# A nanobody against a Caenorhabditis DUF38 protein

The target is a DUF38 domain-containing protein from Caenorhabditis: MARLIDMKQLRGIWIRKTTEYSDNEDGKHLTLDEIVELDVFNHIQVLSIRDFKVTVPLETFLHIPDLTVTISTITIEDVLLIKENMMTSPTAKSRRVYYDSIKDADTLHNTLGHANPDFNEESWYFKLPGLDQILQISWKWHDTCFSFTWNKTSCIYNNAVVY

The starting nanobody, numbered sequentially like the target: EVQLLESGGGLVQPGGSLRLSCAASGRVDSIYRGAWFRQAPGKERELVSEISPDDTTMYADSVKGRFTISRDNSKNTLYLQMNSLKPEDTAVYYCNALLLIEGRLYNYWGQGTLVTVSS

The two are predicted to dock like this:
Amino acid sequence: MARLIDMKQLRGIWIRKTTEYSDNEDGKHLTLDEIVELDVFNHIQVLSIRDFKVTVPLETFLHIPDLTVTISTITIEDVLLIKENMMTSPTAKSRRVYYDSIKDADTLHNTLGHANPDFNEESWYFKLPGLDQILQISWKWHDTCFSFTWNKTSCIYNNAVVY
Amino acid sequence: EVQLLESGGGLVQPGGSLRLSCAASGRVDSIYRGAWFRQAPGKERELVSEISPDDTTMYADSVKGRFTISRDNSKNTLYLQMNSLKPEDTAVYYCNALLLIEGRLYNYWGQGTLVTVSS
Repeated sequence: MARLIDMKQLRGIWIRKTTEYSDNEDGKHLTLDEIVELDVFNHIQVLSIRDFKVTVPLETFLHIPDLTVTISTITIEDVLLIKENMMTSPTAKSRRVYYDSIKDADTLHNTLGHANPDFNEESWYFKLPGLDQILQISWKWHDTCFSFTWNKTSCIYNNAVVY
Repeated sequence: EVQLLESGGGLVQPGGSLRLSCAASGRVDSIYRGAWFRQAPGKERELVSEISPDDTTMYADSVKGRFTISRDNSKNTLYLQMNSLKPEDTAVYYCNALLLIEGRLYNYWGQGTLVTVSS
């Protein structure tokens, strides 16, 4: 797979795969393994990997405030890992995880609790004690995406279940 | 190869009815969640209806009372019954489904089927 990497951005890295596979081209590209070893990786504010599926552990990216990644299979353990990171990290701002498949989706409600349905997604809300902030975990199954974002309490509709 | 195959679109007069079908082909254990979207010319794709694993259904306000979504897992097929059709229902209709395949859920889209409501 070919990847385009912009390593000159001080604030972020967008990793894109070209959609055109060059016939008979075997050029070398920076791998994700090589990118994570760069010193700049420890300081970036935004990482977006949409064109290919990462195989490194999600923990590798959780220091990055604004994270979008694509993985092959998302599990409930992955969701809980990111939830815990959002709830405990002083710098985490958002996570968006795209996936091809979900393993054991039936346990999602047992683990996260009562989902708050909306016409295009299901959401779970978790209040951070001592702050006017609520973590929203949103499952947009039509888009094969989980998102993890902070909201102010006032932006949540009155009948929402909040944990 | 798994795919969603839509059928049942066509030309119909205002006040008429159509039934759209969306069959999952290949090795599919069930339709876990199903939905219909539509896209009218020059407009964004919009959610029309969805059905949850427990058969709970939801509808866009514009179609509520006229459209009915259903699922038959013995045939791995999703349906949209469209009654009292109006010219504003003219759109390409897309099937969307979360399919259970060997213990995992995968999301698929159909190619779309055109519905034209015109006299």

All structures and binding effects described here are computed predictions, not measurements.

## CDR3 and CDR1, from the target's Thr73 to its Trp141

One would expect the Arg104→Ser mutant to bind far more weakly than the starting design, our first incumbent. In CDR3, Arg104 hydrogen-bonds to the target's Thr73 and rests against its Ser101, both loop residues. Serine is probably too short to reach them, and the mutant has no reliably modelled binding position.

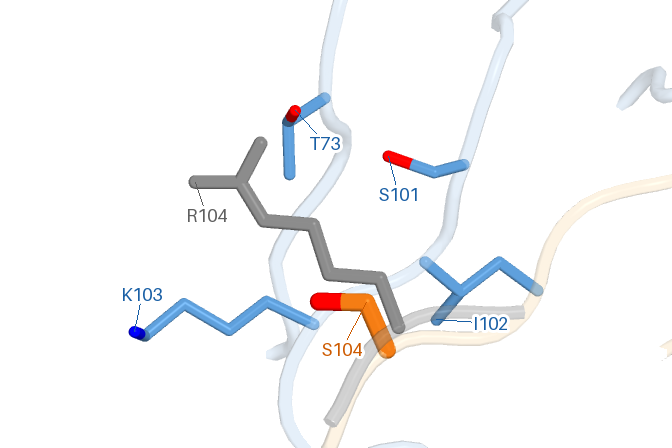
Arg104→Ser near the target's Thr73 and Ser101, with the old side chain gray, the new one orange and target residues blue. Dashes in these pictures mark polar contacts in a single prediction; the text follows the consensus of the predictions, so the two can differ.

Predicted affinity after Leu98→Arg, also in CDR3, is greatly reduced. Leucine lies against the target's Trp139 and Trp141, while the mutant cannot be placed with confidence. A longer, charged side chain presumably fits poorly in this hydrophobic spot.

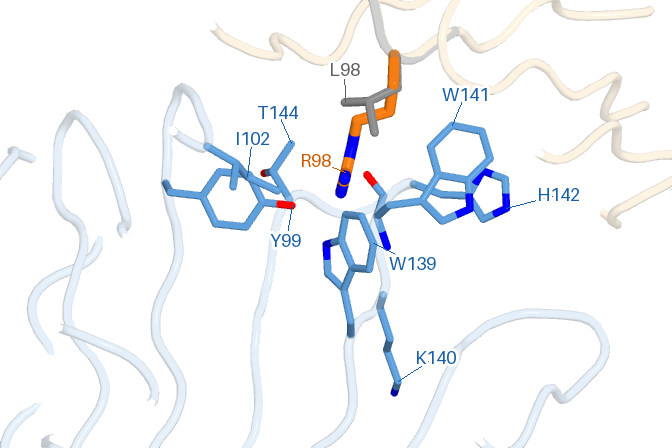
Leu98→Arg laid onto the incumbent's pose, near the target's Trp139 and Trp141.

The short version for Arg104→Met: likely much worse binding. Again no dependable complex emerges. Methionine has length but lacks arginine's charge and cannot donate a hydrogen bond to the target's Thr73, which suggests that reach alone is insufficient.

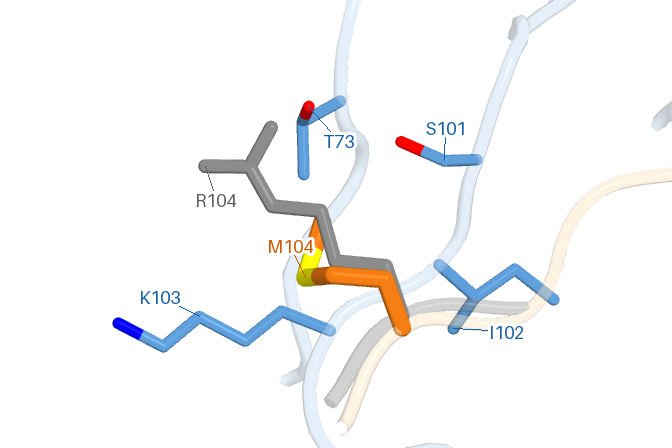
Arg104→Met near the target's Thr73 and Ser101.

With Ala35→Asp in CDR1, the predicted interaction suffers severely. Alanine's methyl group sits against the target's Trp141, and the mutant's placement is uncertain. A larger, charged group is probably hard to accommodate so close to that ring.

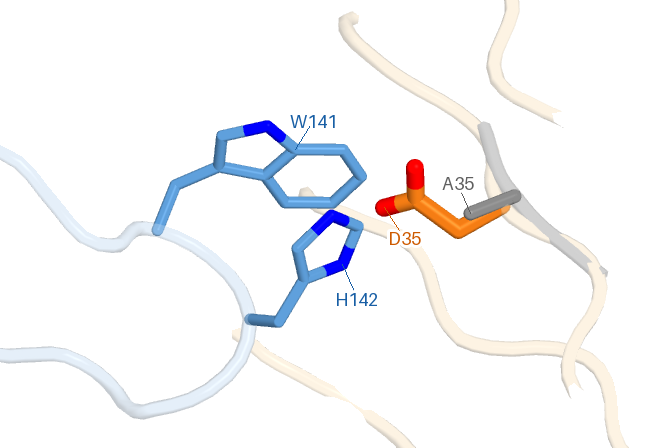
Ala35→Asp laid onto the incumbent's pose, near the target's Trp141 and His142.

## CDR1 and CDR2 at the rim

The Tyr32→Phe mutant is expected to bind about as tightly as the incumbent, which stays. In CDR1, tyrosine only grazes the target's Ala105 and Asp106, and phenylalanine just brushes its Trp139. The hydroxyl seems to contribute little in this design.

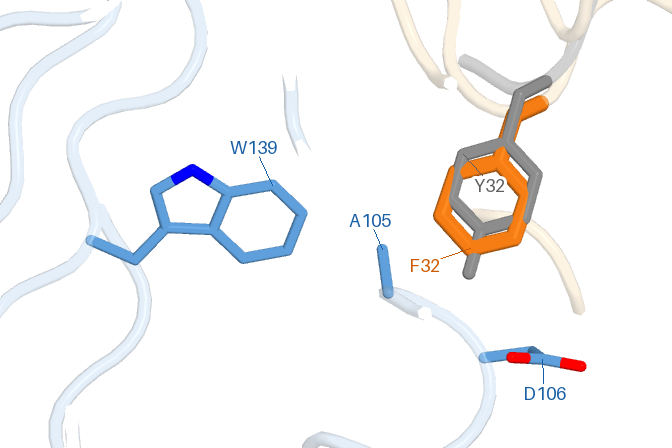
Tyr32→Phe near the target's Ala105, Asp106 and Trp139.

Computed affinity after Tyr59→His in CDR2 is essentially unchanged. Either ring only skims the target's Phe119, so the position appears peripheral. The binder's Met58 gains contact with the target's Pro117 to no evident benefit, and the replacement is not kept.

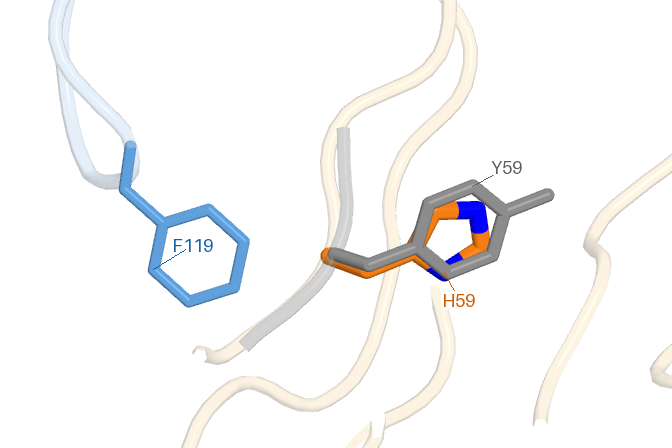
Tyr59→His beside the target's Phe119.

## Around the target's Ile102 and tryptophan pair

For Leu105→Tyr in CDR3, binding is likely better. Leucine makes a backbone-to-backbone hydrogen bond with the target's Ile102 and touches its Ala105. Tyrosine keeps both contacts and adds packing against the target's Ile102 and Asp106, while the binder's Tyr32 settles against the target's Ala105 and Asp106. The broad ring plausibly covers this loop and helix more fully. This mutant becomes the incumbent.

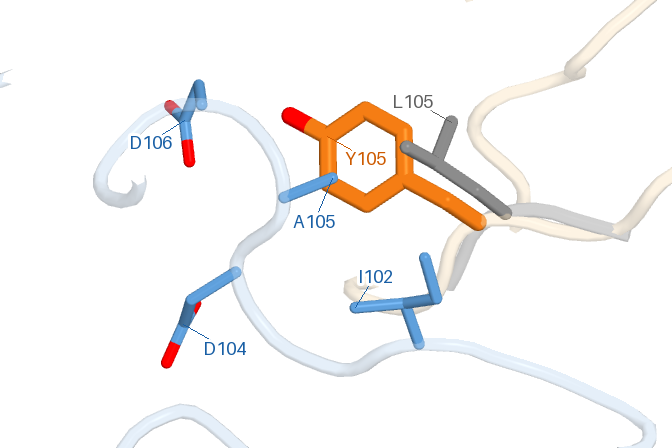
Leu105→Tyr against the target's Ile102, Asp104, Ala105 and Asp106.

The modelled interaction benefits from Arg33→Lys in CDR1. Both residues form a salt bridge with the target's Glu122 and lie along its Trp139 and Trp141, so the contacts do not explain the gain. Lysine's smaller charged tip may simply fit more easily. It joins Tyr105 in the incumbent.

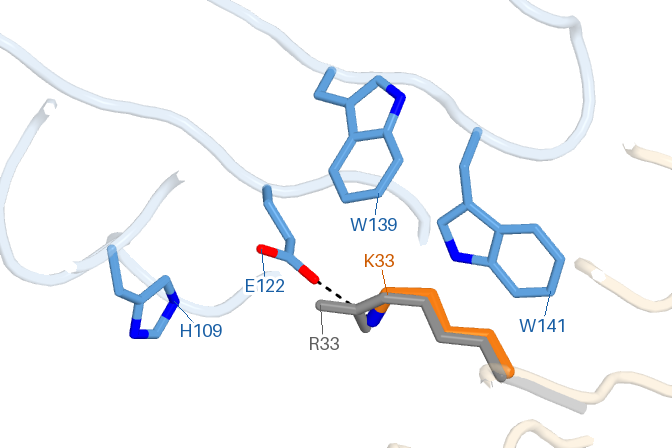
Arg33→Lys among the target's Glu122, Trp139 and Trp141.

One would expect Leu98→Phe to bind much more weakly than this incumbent. Phenylalanine keeps leucine's contacts with the target's Trp139 and Trp141 and also reaches its Tyr99 and Ile102. Extra contact need not mean better fit: taken with the arginine result, this suggests a space suited to leucine's size.

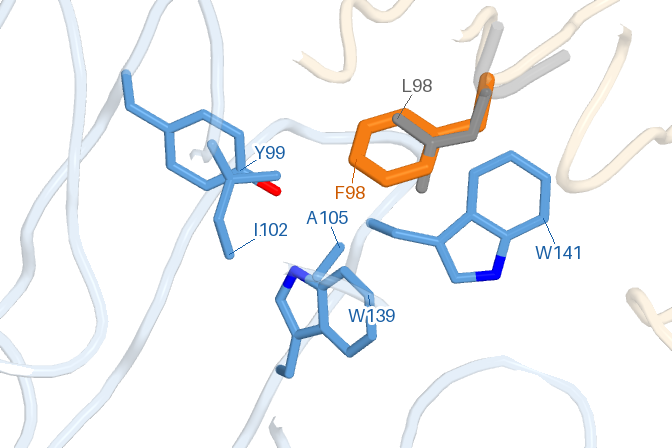
Leu98→Phe among the target's Tyr99, Ile102, Trp139 and Trp141.

Predicted affinity falls after Tyr32→Met. Methionine meets the target's Ala105 and Asp106 just as tyrosine now does, and the binder's Tyr105 gains contact with the target's Asp104. No lost contact accounts for the decline. Since phenylalanine was tolerated earlier, a rigid ring may serve better here than a flexible chain.

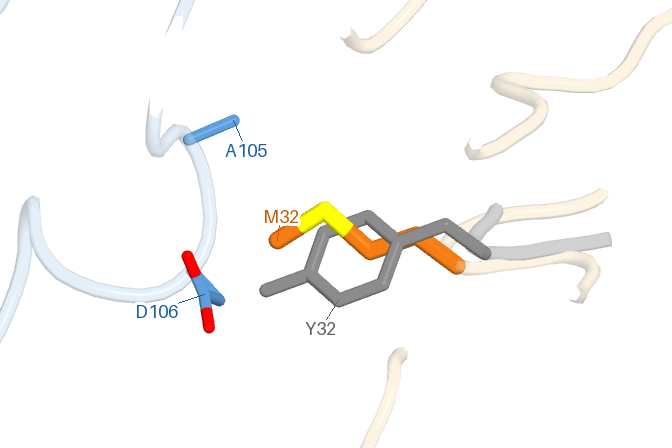
Tyr32→Met beside the target's Ala105 and Asp106.

The short version for Ala97→Tyr in CDR3: likely worse binding. Neither residue does more than brush the target's Trp141, so the effect may be indirect. In the mutant, the binder's Glu50 meets that tryptophan and lies near the target's Glu122, where like charges could repel.

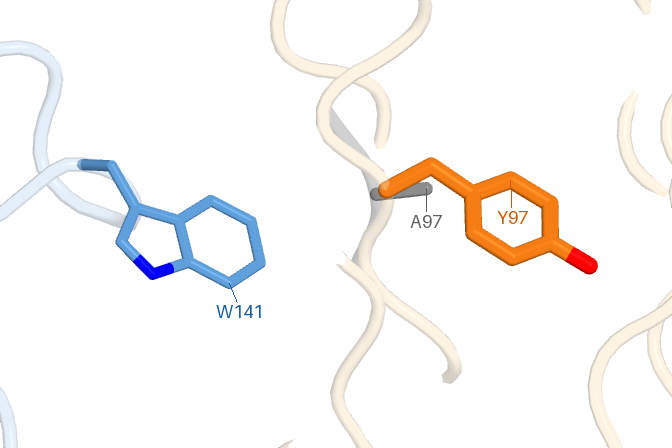
Ala97→Tyr near the target's Trp141.

With Arg104→Lys, the predicted interaction improves. The incumbent's arginine hydrogen-bonds to the target's Thr73; lysine keeps that bond and also nestles against the target's Thr73 and Ser101. Unlike serine or methionine, it combines reach with a positively charged donor, and its slimmer tip may allow closer packing. The incumbent now carries Lys33, Lys104 and Tyr105.

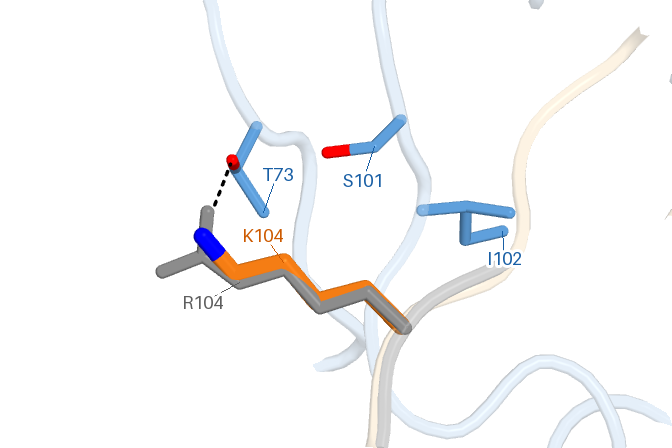
Arg104→Lys beside the target's Thr73, Ser101 and Ile102.

Tried on this new incumbent, Leu98→Phe is again expected to bind far more weakly. The ring adds the target's Ile102 to leucine's two tryptophan partners, but the binder's Tyr105 loses its packing against that isoleucine. The two rings may compete for room, consistent with a size limit at position 98.

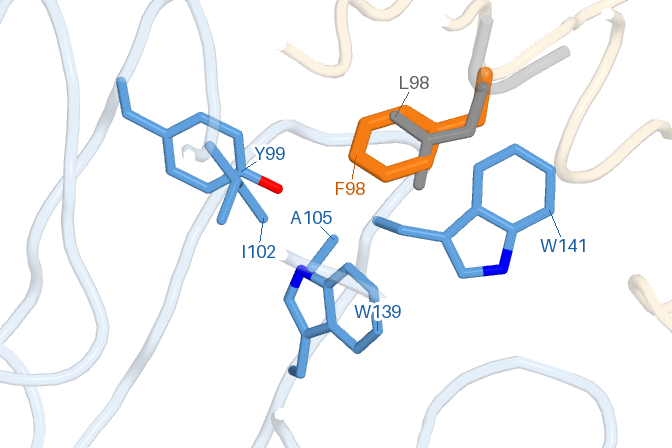
Leu98→Phe near the target's Ile102, Trp139 and Trp141.

## Around the target's His142 and Glu122

Computed affinity after Asn96→Asp in CDR3 is about the same. Aspartate preserves asparagine's hydrogen bond to the target's His142 and adds contact with its Trp141. The two are similar in shape and both can accept a hydrogen bond, which may be what matters. The incumbent retains asparagine.

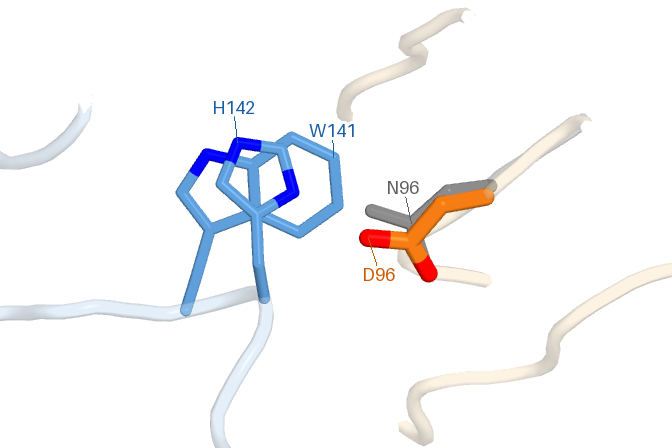
Asn96→Asp beside the target's Trp141 and His142.

For Ala35→Thr, binding is likely much worse. Threonine keeps alanine's contact with the target's Trp141, and both touches and hydrogen-bonds to its His142. However, the binder's Asn96 trades its own bond to that histidine for simple packing, and the binder's Glu50 and Asn107 come against the tryptophan. As with aspartate, anything larger than a methyl group may disturb this close-fitting site.

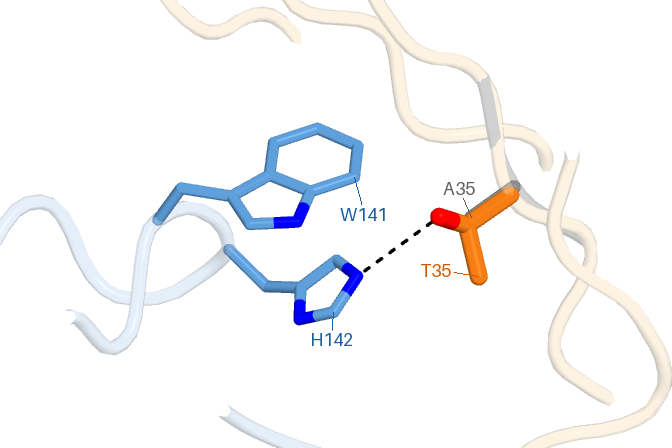
Ala35→Thr beside the target's Trp141 and His142.

The modelled interaction suffers greatly with Lys33→Tyr. Tyrosine still lies against the target's Trp139 and Trp141, and the binder's Glu50 also meets the latter. But lysine's salt bridge to the target's Glu122 gives way to a neutral hydrogen bond and packing. Since arginine also forms that bridge, positive charge appears to be the key property.

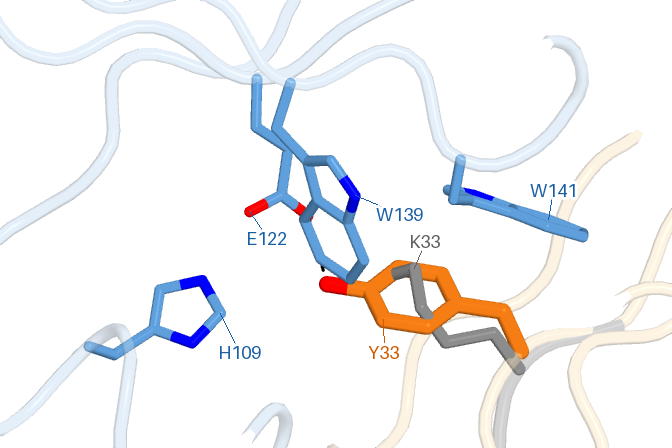
Lys33→Tyr among the target's Glu122, Trp139 and Trp141.

One would expect Asn107→Asp in CDR3 to bind more weakly than the incumbent. Both residues touch the target's Thr144, but only asparagine hydrogen-bonds to the backbone of its His142. The likely reason is that an amide can donate to a backbone carbonyl, whereas a carboxylate cannot. A new contact between the binder's Met58 and the target's Asp118 apparently does not compensate.

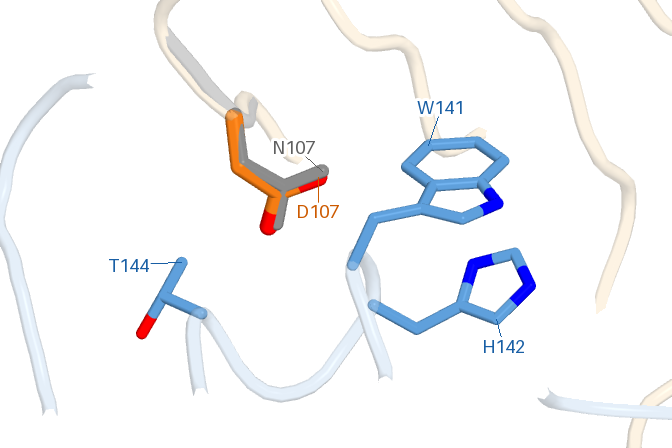
Asn107→Asp near the target's His142 and Thr144.

## The whole interface

The best design is Arg33→Lys/Arg104→Lys/Leu105→Tyr, predicted to bind far better than the start and with a confidently modelled interface.

Its sequence is: EVQLLESGGGLVQPGGSLRLSCAASGRVDSIYKGAWFRQAPGKERELVSEISPDDTTMYADSVKGRFTISRDNSKNTLYLQMNSLKPEDTAVYYCNALLLIEGKYYNYWGQGTLVTVSS

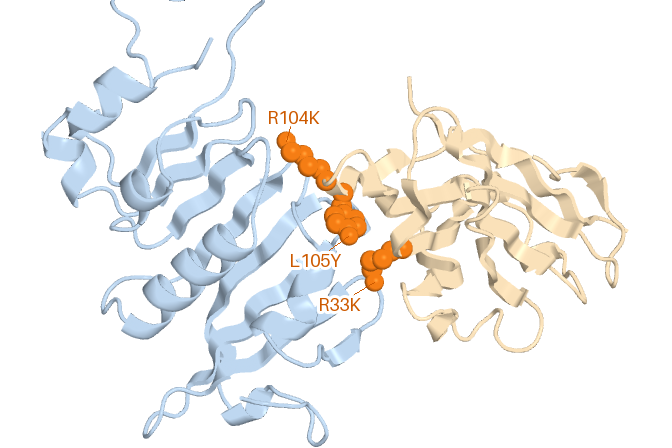
The whole final complex, with the target pale blue, the binder pale orange and the side chains that differ from the start as orange spheres.

Against the target's Trp139 and Trp141, the predictions favor modestly sized nonpolar side chains: Ala35 and Leu98. They favor long, positively charged residues at binder positions 33 and 104, with lysine ahead of arginine, to pair with the target's Glu122 and hydrogen-bond to its Thr73. Over the target's Ile102 to Asp106 stretch, they favor tyrosine at binder position 105, supported by an aromatic ring at 32.

The target's His142 is held by hydrogen bonds from the binder's Glu50, Asn96 and Asn107. Aspartate is tolerated at 96, but 107 appears to need a donor. The binder's Phe37 and Trp109 also flank that histidine, and its Leu47, Met58 and Ala60 cover the target's Phe119, though none of these five was varied.

The predictions argue against added bulk at binder positions 35, 97 and 98, loss of positive charge at 33 or 104, and an acid at 107, even when the replacement brings new contacts.